# A nanobody against a Cardiobacterium plasmid stabilisation protein

The surface this nanobody covers on the plasmid stabilisation system protein from Cardiobacterium is one face of a helix, together with the loops beside it. Arginine and lysine make one end positively charged, while methionines and phenylalanines make the other greasy.

Target sequence: MYRIRWRNLATAALEDIAAYIAEDNYYAAMRMVGKIRSATDNMIAFMPWMFPADDNRPDLRICTLARPYLIYYRILEDEYTVEIIDIIHAARGSKR

Starting nanobody: QVQLVESGGGLVQAGGSLRLSCAASGSISGADAMGWYRQAPGKQRELVAAIINGRTIYYADSVKGRFTLSRDNAKNTVYLQMNSLKPEDTAVYYCNVFDDGEYWGQGTQVTVSS

This is the structural model for those sequences.
């Protein structure tokens, strides 16, 4: 399985998502954080090529396992590593 | 919240078959993903098989052609049919579902003797 490395932007995005949801429901925030982290550690790490590439940035891939959030990542094949780039709400669209 | 209960594990001779079941306490038809992981003693947990968005099925290379993932939405149940079992398949098998959160079952032991 691939190693998972989080860019600072993605870490900050996850924290912002958790804080936003927790304003209404702390347990829902924890469930979403857990879902996002498991999508990276337990799914993307084993099958990084199974999610589609972004049309505008074909070096980036988009995992949809934590709707409504899109997990943007890239595969550093030479390092056997997946780099988590950003996490974006689907309604806001892709920035990468 | 979804609760998951695995069953169907046990002791089987090499070359034999088992069918694992994972019963969910609620509807799984809208889940983002569901699948099976396994963990042998002293090893990291590994993804065995998963169905993504109800459509795309992943199998680990070590089980392709021997294991079949399926689901029955009316029974809220996910199955793993395991054929041509090998001693290397010995592990605790865990069901996993991505729905409004991520959920795991308690695990079911599969032991394959030579």

Numbering runs sequentially along each chain and follows no antibody scheme. Every structure and binding effect here is computed, and none is measured.

At the start, the binder's CDR3 lies along the helix, against target R31, K35, S38, A39 and M43. CDR1 reaches target K35, L65 and R67, while CDR2 and the framework cover target N42, M43, F46 and M47. Each trial makes substitutions in the template, meaning the best design so far, and is compared with it. Substituted positions always belong to the binder.

## CDR3 and CDR2 along the helix

Trial 1 changes D to P at position 99 and D to A at position 100. D99 makes a backbone hydrogen bond to target K35, and D100 a salt bridge with target R31. The pair seems to hurt predicted binding. P99 only grazes K35, and A100 has no lasting contact. Proline restricts the backbone and lacks an amide hydrogen, so it may distort the loop, though its effect cannot be separated from the alanine's.

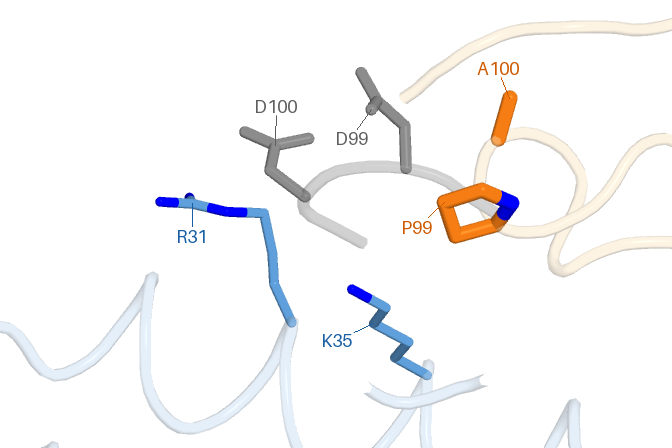
D to P at position 99 and D to A at position 100, with old side chains gray, new ones orange, and target R31 and K35 blue. The close-ups each come from a single predicted structure, whose polar contacts are dashed; the discussion ignores those that don't recur across predictions.

Trial 2 changes Y to W at position 58, which rests on target M47, and D to L at position 99, the backbone partner of target K35. The predicted outcome is a gain, and both substitutions enter the template. W58 spreads over target F46, M47 and M50, while L99 keeps the backbone bond. The larger ring plausibly buries more of the greasy patch, although the leucine may also contribute.

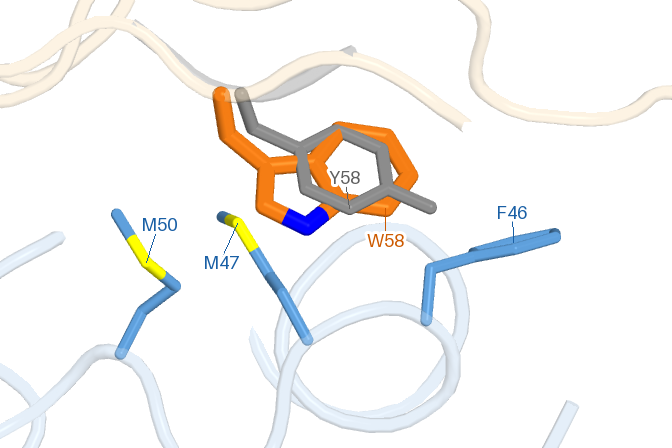
Y to W at position 58, with target F46, M47 and M50.

Trial 3 changes N to D at position 53 and G to Y at position 101. N53 hydrogen-bonds to target T64, and G101 skims target R31 and K35. The variant is probably tighter in the prediction, and becomes the template. Y101 lies against target A28 and R31, D53 has no regular partner, and binder D100 loses its salt bridge. Either the added ring or the extra negative charge near a basic surface could be responsible.

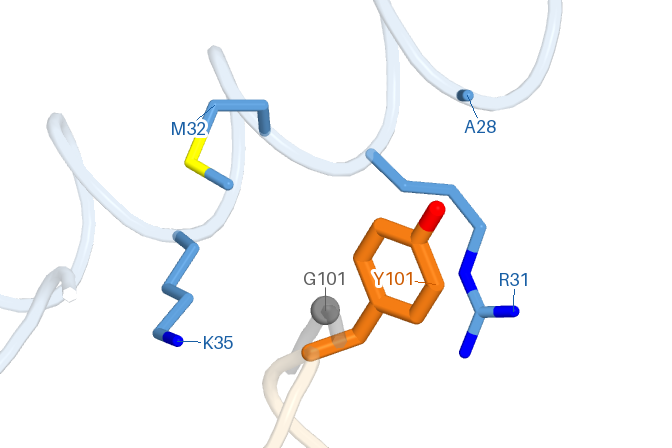
G to Y at position 101, with target A28, R31, M32 and K35.

## The middle of the helical face

Trial 4 changes N to E at position 96 and F to L at position 98. N96 hardly reaches target M43, whereas F98 sits among target K35, S38, A39, M43 and L65. The variant is predicted to perform worse than the template. E96 hydrogen-bonds to S38, but L98 lets go of S38 and M43, suggesting that leucine underfills this site.

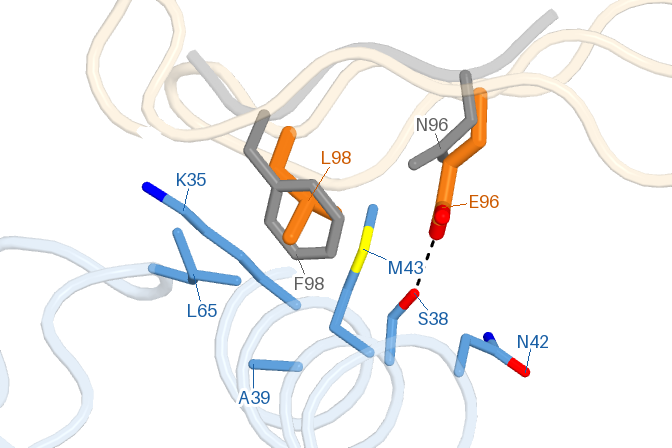
F to L at position 98 and N to E at position 96, with target K35, S38, A39, M43 and L65.

Trial 5 changes A to V at position 50, which touches target M43, and E to S at position 102, which leans on target K35 and hydrogen-bonds to S38. Together they make computed binding weaker. V50 adds contact with target M47, and S102 keeps the hydrogen bond but leaves K35. Serine may cover too little of the helix, or valine may crowd its neighbours.

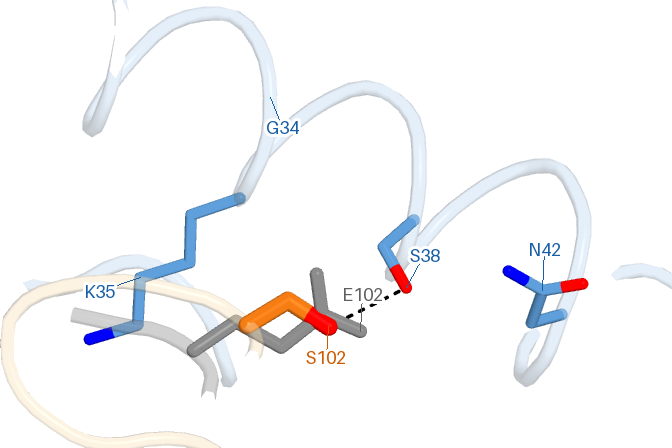
E to S at position 102, with target G34, K35, S38 and N42.

Trial 6 changes F to T at position 98, D to W at position 100 and Y to D at position 101. The old residues respectively fill the central site, make a backbone bond to target K35, and cover target A28 and R31. On this prediction, binding would be much weaker. W100 reaches target R67 and P68, and D101 pairs with R31, but T98 scarcely meets the target. New peripheral contacts apparently cannot make up for an emptied centre.

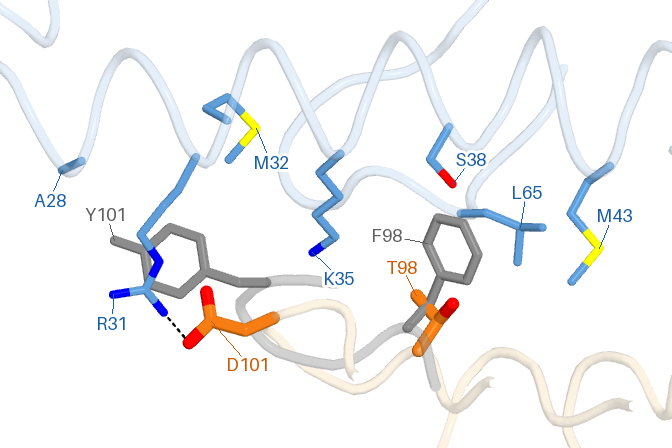
F to T at position 98 and Y to D at position 101, with target R31, K35, S38, M43 and L65.

## CDR1 and the loop around target R67

Trial 7 changes D to Y at position 32 and I to V at position 52. D32 touches target L65 and forms a salt bridge with R67, while I52 rests on target M47. These substitutions seem to weaken modelled binding. Y32 still touches L65 and R67 without the charge pairing, and V52 falls almost out of reach. Either loss could matter, even though binder D53 now pairs with R67.

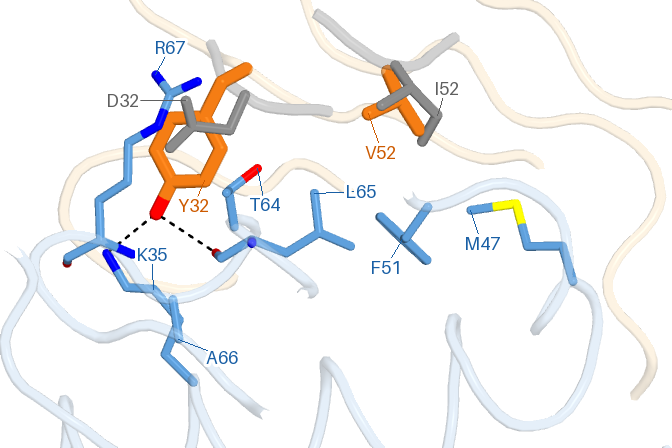
D to Y at position 32 and I to V at position 52, with target M47, F51, L65 and R67.

Trial 8 changes D to N at position 32, A to D at position 33 and Y to F at position 101. On the target, D32 pairs with R67, A33 touches L65, and Y101 covers A28 and R31. The computed result is a large loss. The binder shifts, N32 disengages, and F101 moves onto target K35 and S38. D33 puts a carboxylate against hydrophobic L65, probably a poor exchange for the salt bridge, but the shift makes blame hard to assign.

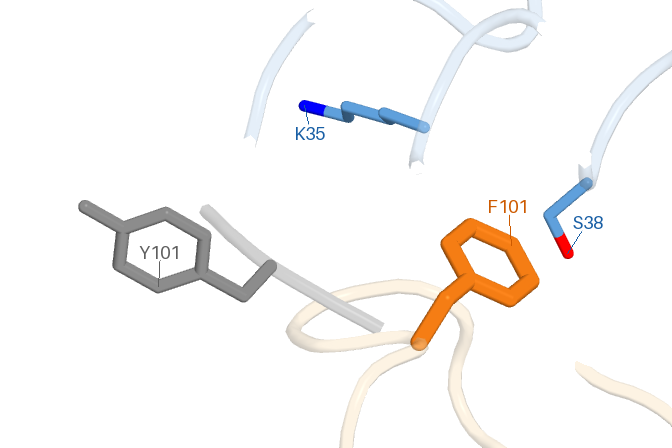
Y to F at position 101, with target K35 and S38 and the old binder laid onto the new pose.

## CDR3 beside target R31, K35 and S38

Trial 9 changes E to D at position 102, which contacts target K35 and S38, and Y to H at position 103, which brushes target R31. The variant comes out much looser in the prediction. D102 holds S38 but not K35, H103 makes no persistent contact, and binder D100 loses its backbone bond. The shorter acid may pull the loop out of place, though these modest changes hardly explain so large a drop.

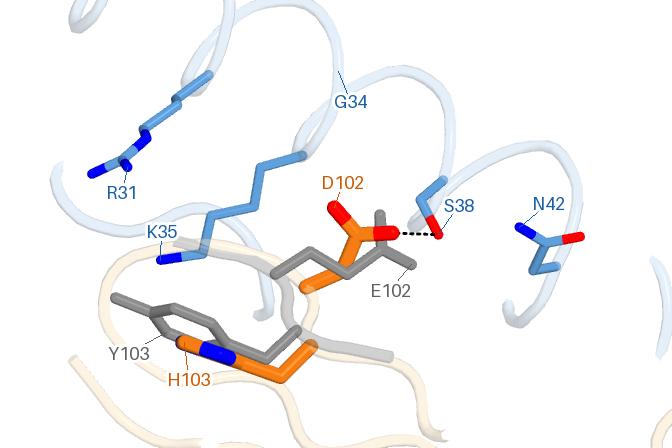
E to D at position 102 and Y to H at position 103, with target R31, K35 and S38.

Trial 10 changes F to T at position 98, in the central site, and E to A at position 102, beside target K35 and S38. This variant is expected to perform far worse than the template. T98 retains only K35, and A102 just grazes S38. Binder D32 and D100 regain salt bridges to target K35 and R31, which apparently cannot replace the lost coverage of the helix.

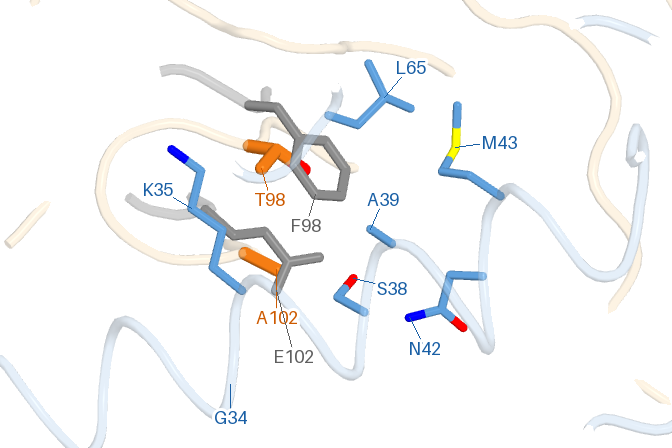
F to T at position 98 and E to A at position 102, with target K35, S38, A39, M43 and L65.

Trial 11 changes Y to Q at position 101, which covers target A28 and R31, and Y to A at position 103, at the fringe of R31. Predicted binding is about the same, and the template stays. Q101 still lies along R31, while A103 has no lasting contact. Neither ring seems essential, and the loss of binder E102's contact with target K35 is tolerated here too.

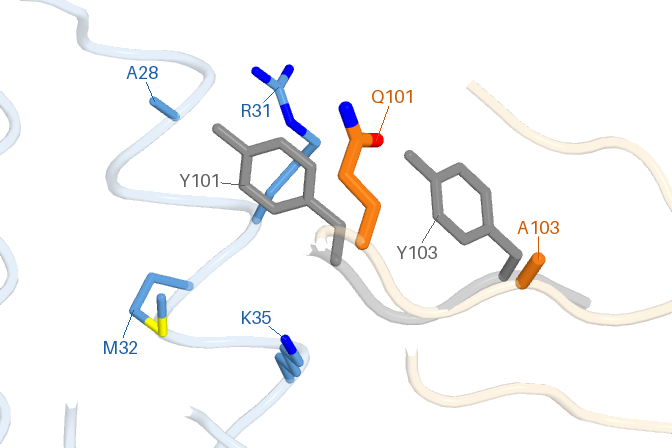
Y to Q at position 101 and Y to A at position 103, with target A28, R31, M32 and K35.

Trial 12 changes D to E at position 100, whose backbone bonds to target K35, and Y to M at position 103, which skims target R31. On this prediction, the pair would weaken binding. E100 keeps the bond and M103 finds no regular partner, so the contacts leave the loss unexplained.

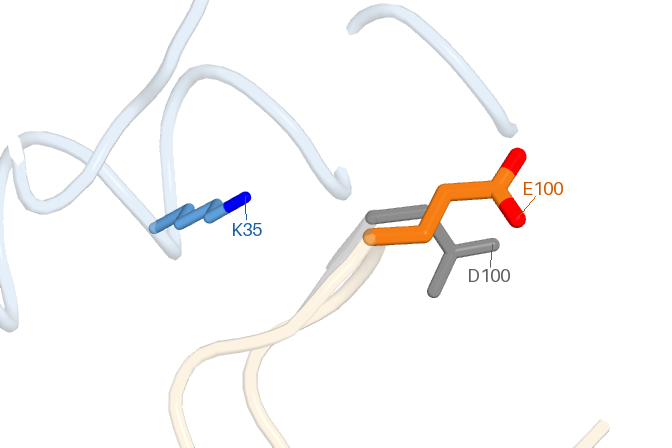
D to E at position 100, with target K35.

Trial 13 changes F to W at position 98, Y to G at position 101 and E to V at position 102. F98 occupies the central site, Y101 covers target A28 and R31, and E102 meets target K35 and S38. The combination seems to help predicted binding, and becomes the template. W98 touches the same residues as the phenylalanine, V102 lies against K35 and S38, and G101 makes only glancing contact. Salt bridges form from binder D32, D53 and D100 to target K35, R67 and R31, respectively. A fuller centre and better-placed charges may both contribute, but no single substitution can take the credit.

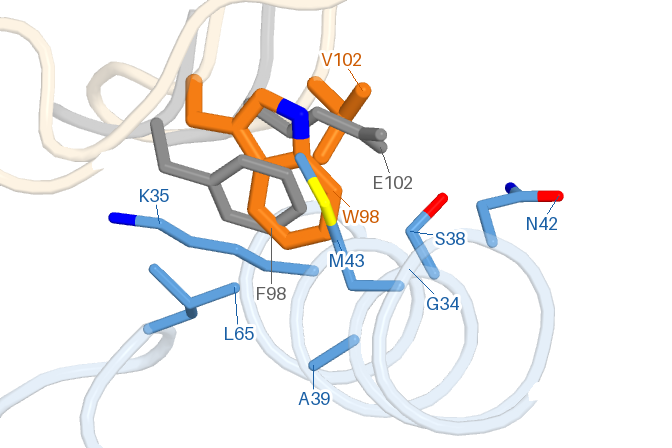
F to W at position 98 and E to V at position 102, with target K35, S38, A39, M43 and L65.

## The rim and the aromatic contacts

Trial 14 changes T to D at position 56 and Y to D at position 103, which lightly brush target M50 and R31, respectively. The predicted outcome is a heavy loss. Neither aspartate settles on the target, the pose moves, and binder Y37 loses its hold on target N42. Unpaired charges may disturb the docking, though the local contacts offer no clear cause.

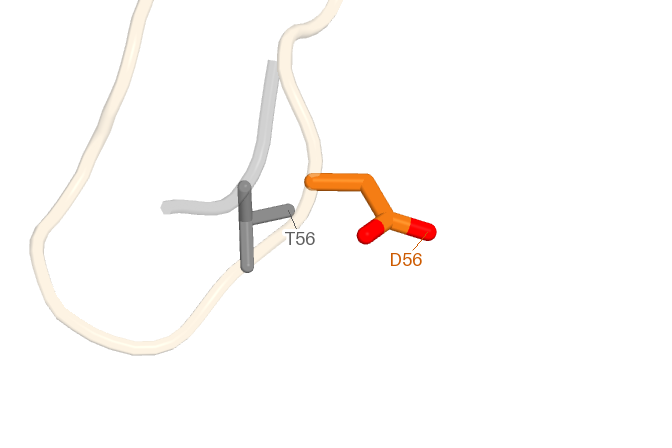
T to D at position 56, with the old binder laid onto the new pose and no target residue close enough to draw.

Trial 15 changes W to F at position 58, which spans target F46, M47 and M50, and W to D at position 98, in the central site. The modelled complex is probably far looser than the template's. F58 retains only M50, and D98 forms a salt bridge with target K35 while abandoning the rest of the site. Both nonpolar patches lose cover, which likely outweighs the new charge pair.

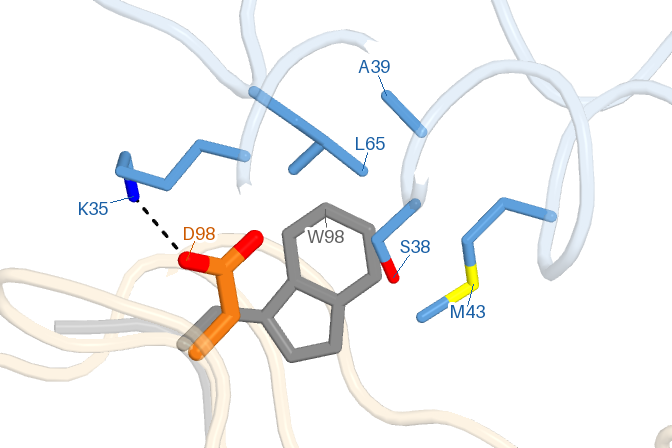
W to D at position 98, with target K35, S38, A39, M43 and L65.

## The aspartates facing the basic patch

Trial 16 changes D to F at position 32, A to P at position 33 and D to V at position 100. D32 pairs with target K35 and R67, A33 grazes target M43 and L65, and D100 pairs with target R31. The variant is predicted to perform far worse. It cannot be placed reliably, so its contacts are unknown. Removing both acids may cost electrostatic attraction, and proline could also bend CDR1.

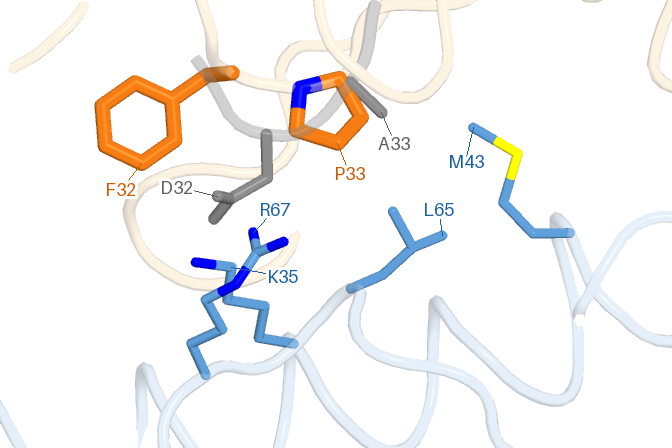
D to F at position 32 and A to P at position 33, laid onto the earlier design's pose beside target K35, M43, L65 and R67.

Trial 17 changes D to A at position 32, D to G at position 53 and L to G at position 99. Both aspartates pair with target R67, D32 also pairs with target K35, and L99 makes a backbone bond to that lysine. These substitutions make computed binding much weaker. Again no trustworthy docking emerges. Lost charge pairs are a plausible cause, as is the flexibility that glycines bring.

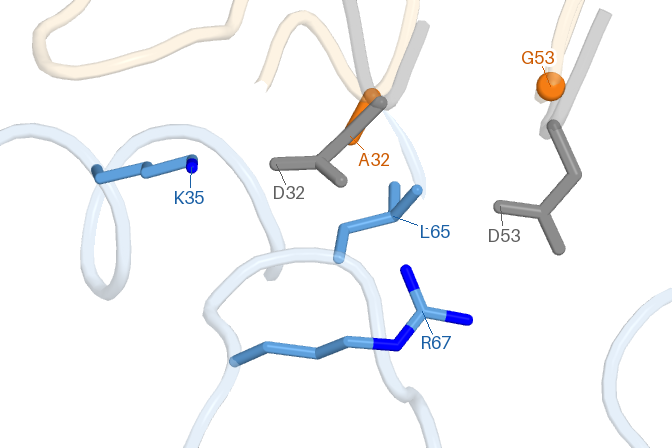
D to A at position 32 and D to G at position 53, laid onto the earlier design's pose beside target K35, L65 and R67.

## The whole interface

The best design comes from trial 13 and is predicted to bind far better than the start. It carries N to D at position 53, Y to W at position 58, F to W at position 98, D to L at position 99 and E to V at position 102, with position 101 back at glycine.

Final nanobody: QVQLVESGGGLVQAGGSLRLSCAASGSISGADAMGWYRQAPGKQRELVAAIIDGRTIWYADSVKGRFTLSRDNAKNTVYLQMNSLKPEDTAVYYCNVWLDGVYWGQGTQVTVSS

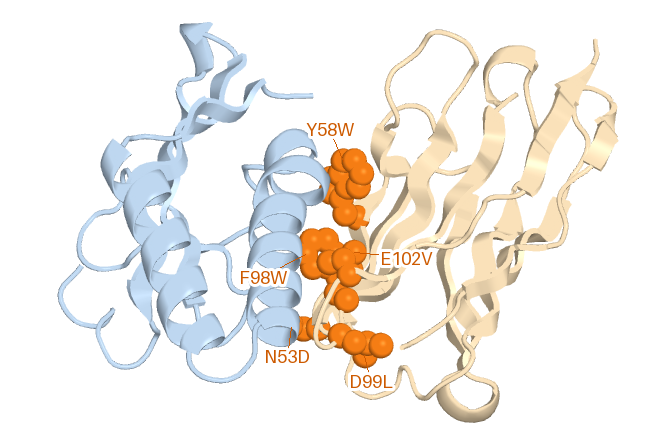
The final complex, with the target pale blue, the binder pale orange, and side chains that differ from the start as orange spheres.

The predictions favor large aromatics at binder position 98, between the helix and target L65, and at position 58, over target F46, M47 and M50. Around them, they favor aspartates at binder positions 32, 53 and 100, facing target K35, R67 and R31. Leucine at position 99 preserves the backbone bond to K35, valine at 102 suits the helix surface, and position 101 needs no ring. Binder Y37, L47, A50 and I52 complete the cover from target N42 to F51.

Because the substitutions come in groups, these preferences are inferences. With that caution, the predictions argue against shrinking position 98, stripping the acids that face the basic patch, putting proline at position 33 or 99, and adding carboxylates where the target offers no positive partner.